# Designing an antibody Fv against sulfur reduction protein DsrE

Target, bacterial DsrE: MPASHLVETAGKKLGILILSRQPASVLEAISGLCCEAARRGVEVEMFLMGDGVLHLGDPHLEEALKQGARISFCALNAIQRGLDQNPQYPWGAEESSQYELACIVERADRFLSLT

Starting Fv, numbered sequentially along each chain: VH: QVQLQESGPGLVKPSETLSLTCTVSGGSIKSPAYLAGWIRQPPGKGLEWIGSIRGSGSTNYNPSLKSRVTISVDTSKNQFSLKMNSMTAADTAVYYCARLEDYFPDLNTGAYSIVAIYWGQGTLVTVSS VL: QSALTQPPSVSGAPGQRVAISCTGSSANIGAGSGVHWYQQLPRTAPKLLIYGNDERISGVPDRFSGSQSGTSASLVITGLQPEDEADYFCQSYDGSSDEVVFGTGTKVTVL

Computed backbone of the complex, before any changes:
Amino acid sequence: MPASHLVETAGKKLGILILSRQPASVLEAISGLCCEAARRGVEVEMFLMGDGVLHLGDPHLEEALKQGARISFCALNAIQRGLDQNPQYPWGAEESSQYELACIVERADRFLSLT
Amino acid sequence: QVQLQESGPGLVKPSETLSLTCTVSGGSIKSPAYLAGWIRQPPGKGLEWIGSIRGSGSTNYNPSLKSRVTISVDTSKNQFSLKMNSMTAADTAVYYCARLEDYFPDLNTGAYSIVAIYWGQGTLVTVSS
Amino acid sequence: QSALTQPPSVSGAPGQRVAISCTGSSANIGAGSGVHWYQQLPRTAPKLLIYGNDERISGVPDRFSGSQSGTSASLVITGLQPEDEADYFCQSYDGSSDEVVFGTGTKVTVL
């Protein structure tokens, strides 16, 4: 790929919403997307809510964090499901709320929702 | 694990200023979406919301207390603080810091609320000469 | 700022049912913001029990249930146990004044 394509995407923001439980293959695809975004200088902001919070600690999301993605989630949904009782909680993600989701949507150049 | 811990003096003289700090561990408070606050409980009585603050520094206060309350945030120390002027005996209470959560029960109506999802252990502040 | 009204106390024997009312107004409970419930065991901080009228937090037994109708809400404890002896507070939000509003509190006594 010519370097000019990488410069054209630098500083862009990709928002990702995970609203429900997803197959491992989808989480693997998300990890790959985060790797490619990092290569292109695209900032990834991911938000988990509903049953999507059950993916906290998933190896594919840990890999996304290592690639520079920022992951936040609805703390209320996580607490209701007992995730905050795990010693590893919040697995490098940030406790937040739907208020942050609105901020992510506002900042994003592109937005992907996994319902 | 996220924890909140209050610190400050347990005794304040009448007319003086209360200063309390809440230290947050297990999570950063710097996000503009972060919401936290102060709630107090006079001995043997109910709970009273004092005010709230976001990581951005944006505040909202109980109107009955607003004239003498300042809540602030120091993101570099992961702390937020309460300053309450002109203390009287009626202000004797256990003071709690709390992590607050924005709650949207119905997106169609735009209904909104706040939930206190984590509480500090509380610190008793006695106002006595 | 108005507090939400709760009975000062309720009591029951082990195994019985108790109900705690929480009465507000059209500005808070009646606006559909949801009602949250906190349990405060003796000499401890309050702890979130139920949010959004009826959503139990993990670890809260299903003998605790909440509901809302009009400008009022209710917390029901069935199969009352000695460890349920605590103070219970409801809480809502007044969107017109941007105020967090707590109930007056109810002491539950297990006989």

All structures and binding outcomes here are computed predictions, not measurements.

## Mutant 1

Do VH P32S and E101D favour binding or disfavour it? They are predicted to favour it, and the mutant becomes the running best.

In CDR-H3, the shorter VH Asp101 keeps a hydrogen bond to the target's Leu76 backbone but gives up Ala75. VH Arg99 trades a backbone bond for a salt bridge with target Glu95, which may explain the gain. VH position 32 only grazes the target either way.

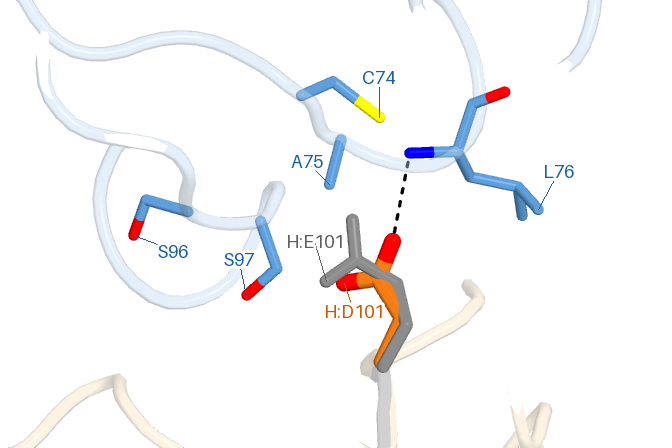
VH E101D near target Ala75, Leu76 and Ser97, with the old side chain gray, the new one orange and target residues blue. Dashes in these pictures mark polar contacts in a single prediction; the discussion ignores those that don't recur across predictions.

## Mutant 2

Are VH Y118F and VL Y51L tolerated without loss of affinity? No, predicted affinity falls sharply.

VH Phe118 still touches target Ile79 but lacks the hydroxyl that bonded to Glu95. In the framework, VL Leu51 keeps target Leu76 but loses Gln80. Losing a polar partner, an aromatic ring, or both could be responsible.

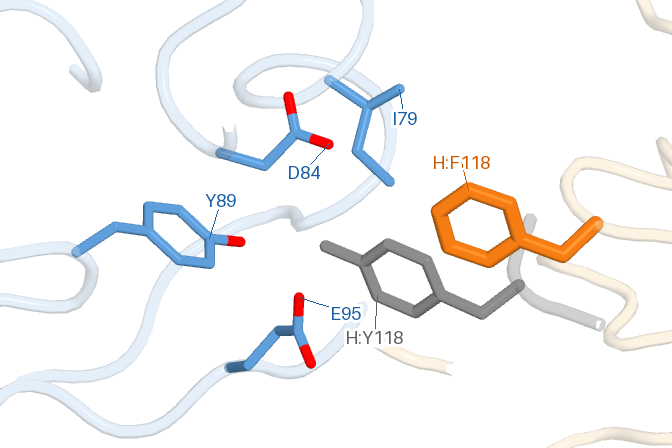
VH Y118F near target Ile79 and Glu95.

## Mutant 3

True or false: VL Y51M and S58Q would boost affinity. False; modelled affinity drops steeply.

VL Met51 packs against target Leu76 and Gln80 without tyrosine's hydrogen bond, and a flexible chain may fit there less well than a flat ring. In CDR-L2, VL Gln58 keeps its backbone bond to target Gln80 and adds contact with Arg81 and Gly82, without rescuing the mutant.

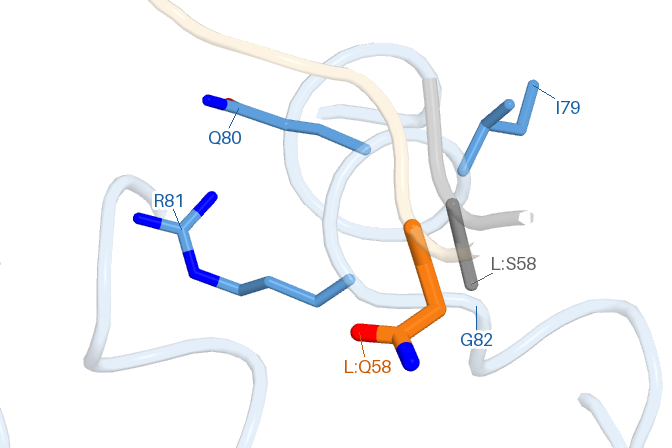
VL S58Q near target Gln80, Arg81 and Gly82.

## Mutant 4

Do VH Y103L and V115L, with VL Y51F and S58R, favour binding or disfavour it? The prediction is that they disfavour it.

VH Leu103 largely withdraws from target Leu76, while VH Leu115 stays against it. VL Phe51 cannot hydrogen-bond to target Gln80, and VL Arg58 spreads over Gln80 to Gly82. VH Tyr118 also loses its bond to target Glu95. No single change can be blamed.

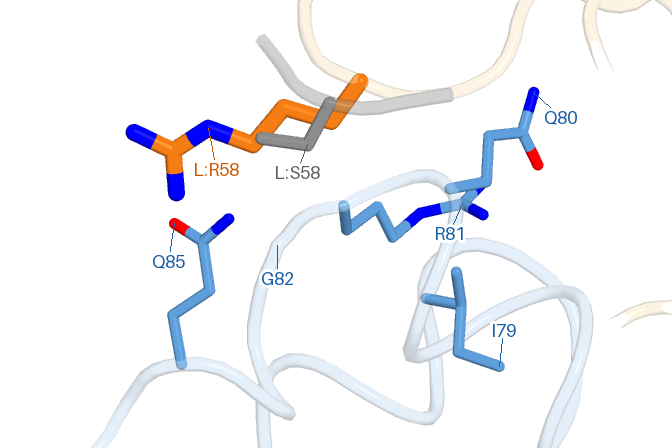
VL S58R near target Gln80, Arg81 and Gly82.

## Mutant 5

Are VH D106G and Y118R tolerated without loss of affinity? Yes, and predicted affinity even improves, making this the running best.

VH Arg118 replaces tyrosine's Ile79 packing and Glu95 hydrogen bond with a salt bridge to that target glutamate. VH Ile117 gains contact with target Ala75 and Leu76. Charge pairing is a plausible benefit, though VH Gly106, which like the aspartate makes no lasting contact, could help by freeing the loop.

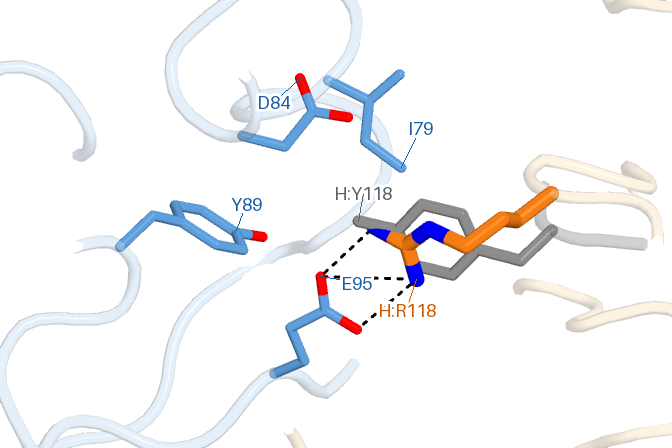
VH Y118R near target Ile79 and Glu95.

## Mutant 6

True or false: VH R54L and D102R, with VL R56H and I57V, would boost affinity. False; computed affinity is much lower.

VH Leu54 in CDR-H2 leaves target Tyr99, and VH Arg102 lacks aspartate's hydrogen bond to Ser97. VL His56 loses a backbone bond to target Gln80, while VL Val57 shifts from Gln80 to Ile79. Both ends of the interface seem to loosen.

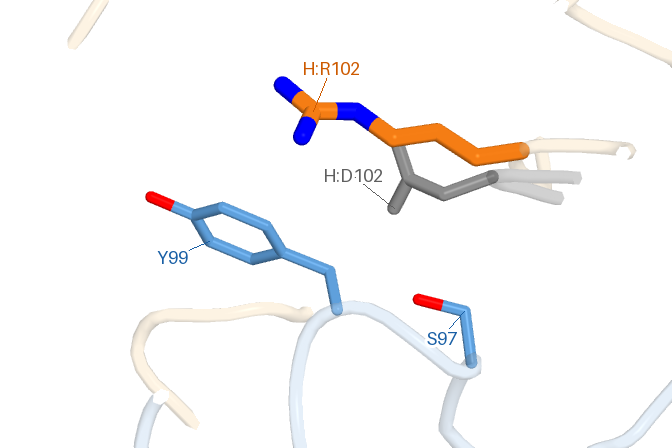
VH D102R near target Ser97 and Tyr99.

## Mutant 7

Do VH I114V and VL V100L favour binding or disfavour it? Neither, the predictions suggest, so the running best stands.

These conservative changes in CDR-H3 and CDR-L3 make no sustained target contact before or after.

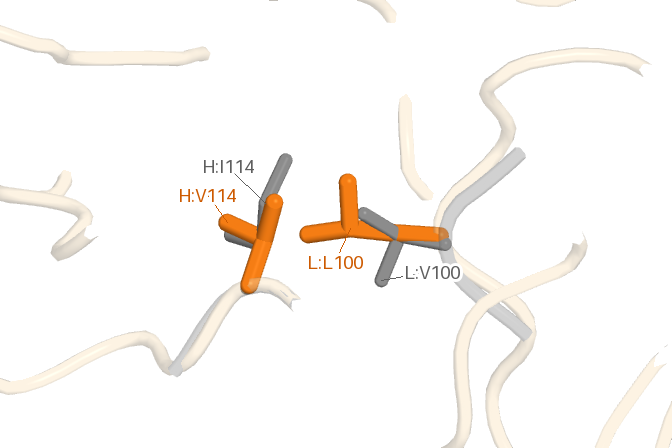
VH I114V and VL V100L, with no target residue close enough to show.

## Mutant 8

Are VH D102N and F104Y tolerated without loss of affinity? No, the mutant is expected to bind more weakly.

VH Tyr104 rests on target Gln98 as phenylalanine does. VH Asn102, however, loses the Ser97 bond and only brushes Tyr99, while VH Asp101 and Val115 slip off target Leu76. A carboxylate may be the better acceptor for the serine hydroxyl.

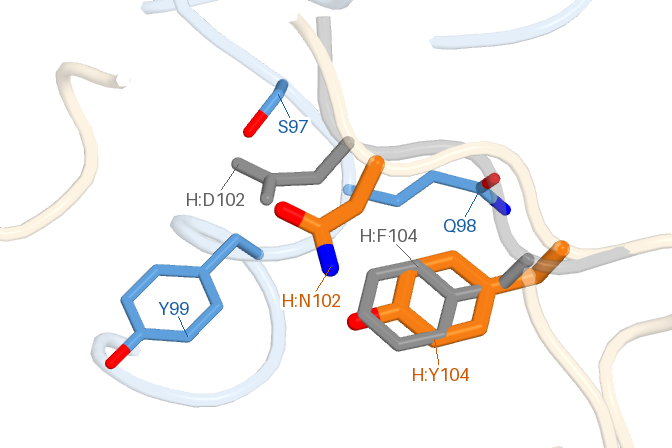
VH F104Y and D102N near target Ser97, Gln98 and Tyr99.

## Mutant 9

True or false: VH A33K, R54M, D102Y and V115R would boost affinity. False; predicted binding is far poorer.

The original residues contact target Tyr99, Glu100, Ser97 and Leu76. Larger replacements may crowd these sites, but the mutant has no reliable modelled placement, so its contacts offer no explanation.

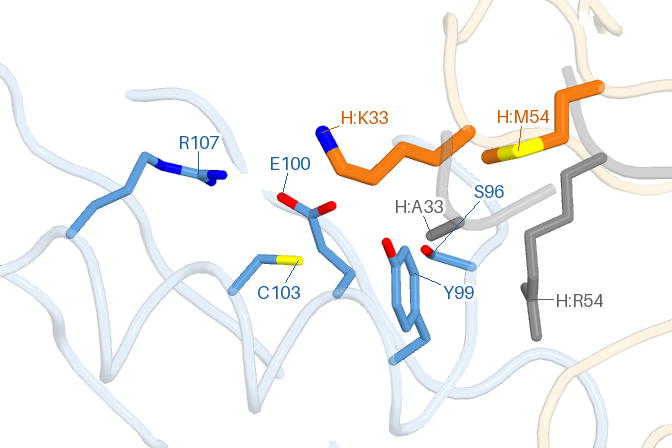
VH A33K and R54M near target Tyr99 and Glu100.

## Mutant 10

Do VH S31N and VL Y51R favour binding or disfavour it? They strongly disfavour it in the prediction.

VH Ser31 barely reaches the target, whereas VL Tyr51 lies against target Leu76 and Gln80. Replacing that ring with a charge beside leucine is the likelier problem, although the mutant's position is too uncertain to confirm this.

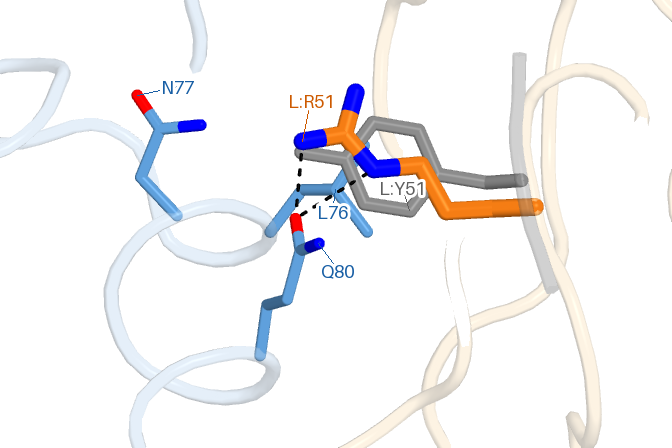
VL Y51R near target Leu76 and Gln80.

## Mutant 11

Are VH R99N, D101Y and I117Y, with VL Y51W, tolerated without loss of affinity? No, much of the predicted affinity is lost.

VH Asn99 gives up the salt bridge to target Glu95, though VH Tyr117 bonds there. VH Tyr101 adds packing but drops the bond to the target's Leu76 backbone. VL Trp51 retains tyrosine's contacts. Contacts from VH Asp102 to target Tyr99 and VH Phe104 to Gln98 disappear, suggesting that the bulk displaces CDR-H3.

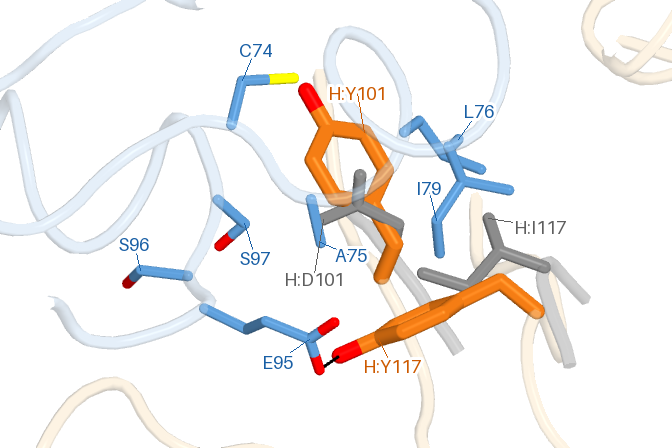
VH D101Y and I117Y near target Ala75, Leu76, Ile79 and Glu95.

## Mutant 12

True or false: VH S31T, D101S, A111D and R118Y would boost affinity. False; modelled affinity stays about level, and the changes are not kept.

VH Thr31 gains a hydrogen bond to target Glu94, while VH Ser101 largely releases Leu76. VH Tyr118 swaps the salt bridge for Ile79 packing and a Glu95 hydrogen bond. VH position 111 stays clear of the target. Gains and losses may cancel.

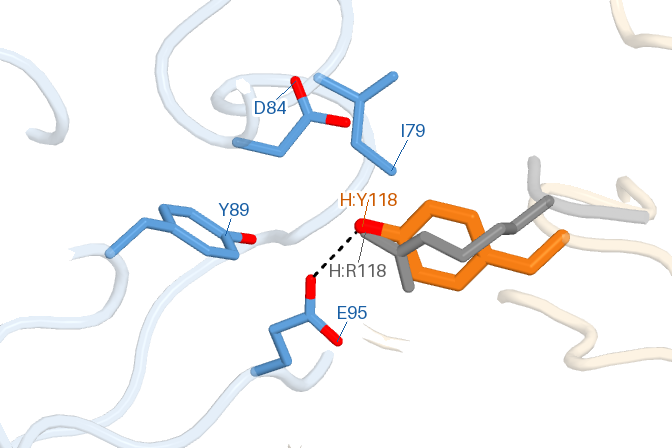
VH R118Y near target Ile79 and Glu95.

## Mutant 13

Do VH D102E and VL Y51L favour binding or disfavour it? They are computed to disfavour it.

VH Glu102 keeps the charge but loses the bond to target Ser97 and most contact with Tyr99, so length probably matters too. VL Leu51 touches target Leu76 and Gln80, without tyrosine's ring or hydrogen bond.

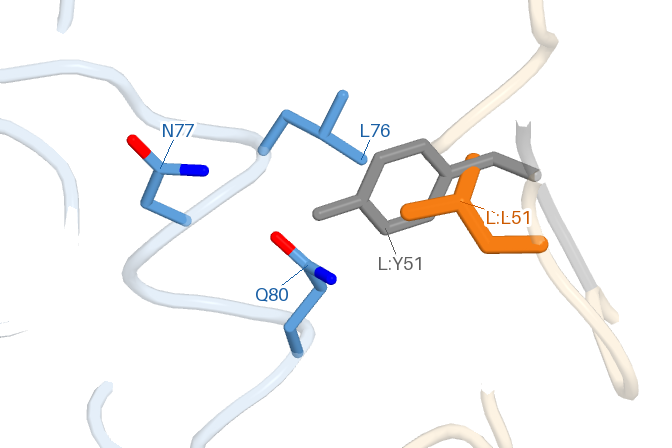
VL Y51L near target Leu76 and Gln80.

## Mutant 14

Are VH A33S, P105D, A111T and A116P tolerated without loss of affinity? Yes, predicted affinity rises, and this becomes the running best.

In CDR-H1, VH Ser33 keeps alanine's packing on target Tyr99 and Glu100 and adds a hydrogen bond to Glu100. The other changed residues make no steady contact but may reshape CDR-H3: the VH Gly106 backbone now bonds to target Gln98, and VH Leu107 reaches Leu17. At target Leu76, VH Tyr103 gains contact while VH Val115 lets go and VH Asp101 loses its hydrogen bond. The credit cannot be divided.

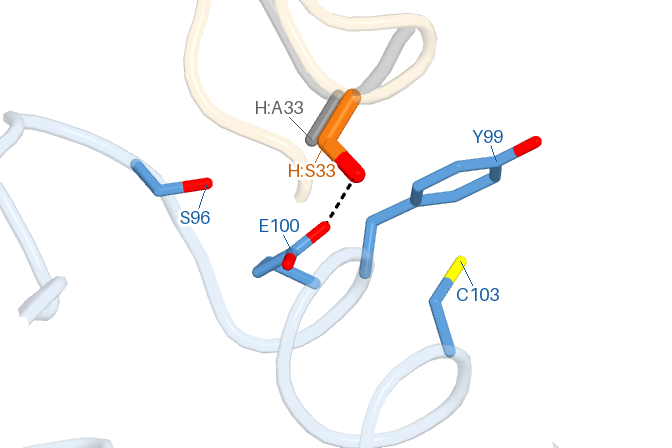
VH A33S near target Tyr99 and Glu100.

## Mutant 15

True or false: VH F104H and VL Y51F would boost affinity. False; predicted affinity hardly moves, so the running best stays.

VH His104 keeps packing on target Gln98 and adds a backbone bond to it. VL Phe51 still covers target Leu76 and Gln80 but loses the hydrogen bond. The ring may matter more than the hydroxyl, unless the two changes offset each other.

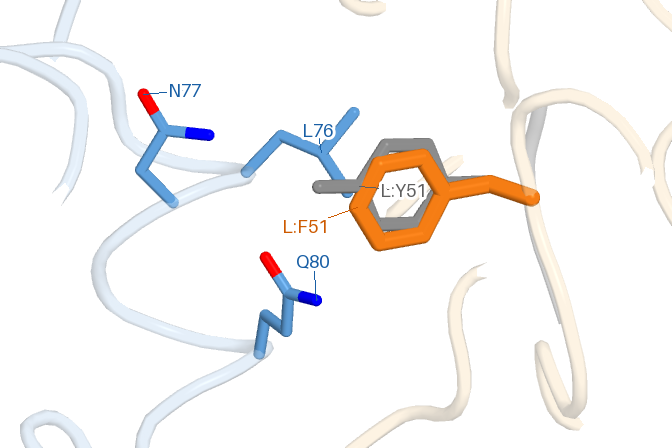
VL Y51F near target Leu76 and Gln80.

## Mutant 16

Do VH S32L and VL S58W favour binding or disfavour it? They disfavour it, according to the prediction.

VH Leu32 loses serine's faint contact with target Tyr99. VL Trp58 keeps the backbone bond to target Gln80 and extends from Arg81 to Gly82 and Gln85, while VH Ile117 leaves target Ala75. The contacts do not clearly explain the loss.

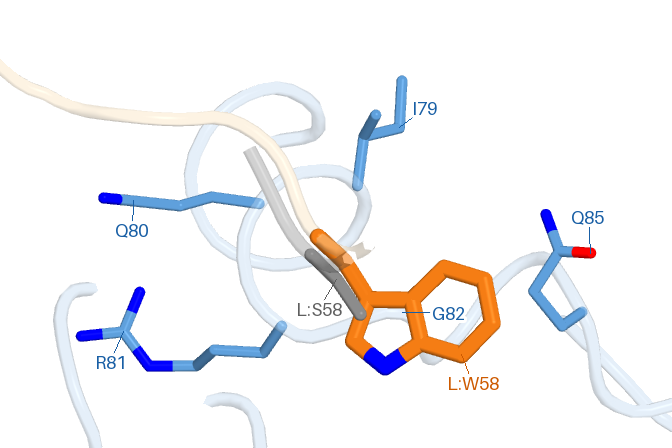
VL S58W near target Arg81, Gly82 and Gln85.

## What this target wants from a binder

Mutant 14 is the overall best, with a confidently modelled interface and far better predicted binding than the start. It carries VH P32S, A33S, E101D, P105D, D106G, A111T, A116P and Y118R, with VL unchanged.

Final Fv: VH: QVQLQESGPGLVKPSETLSLTCTVSGGSIKSSSYLAGWIRQPPGKGLEWIGSIRGSGSTNYNPSLKSRVTISVDTSKNQFSLKMNSMTAADTAVYYCARLDDYFDGLNTGTYSIVPIRWGQGTLVTVSS VL: QSALTQPPSVSGAPGQRVAISCTGSSANIGAGSGVHWYQQLPRTAPKLLIYGNDERISGVPDRFSGSQSGTSASLVITGLQPEDEADYFCQSYDGSSDEVVFGTGTKVTVL

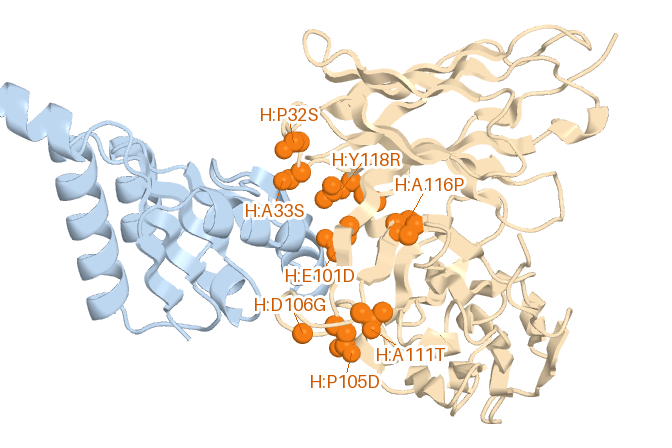
The final complex, with the target pale blue, the binder pale orange and changed side chains as orange spheres.

The predictions favour positive partners for target Glu95, supplied by VH Arg99 and Arg118, though tyrosine is workable at 118. Along target Ser97 to Glu100, they favour aspartate at VH 102, a small polar residue at VH 33, a ring at VH 104 and the retained VH Arg54. Further along CDR-H3, VH Gly106 and Asn108 bond to target Gln98, and VH Leu107 packs on Leu17 and Met49.

On the target helix bearing Ala75, Leu76, Ile79 and Gln80, they favour packing from VH Tyr103 and Ile117, a short side chain at VH 101, and tyrosine or phenylalanine at VL 51. VL residues 55 to 58 hold target Gln80, largely through hydrogen bonds.

The predictions discourage replacing VH Asp102, removing the ring at VL 51, enlarging VL Ser58 and adding several bulky interface residues at once. Because every mutant combines changes, these preferences remain inferences.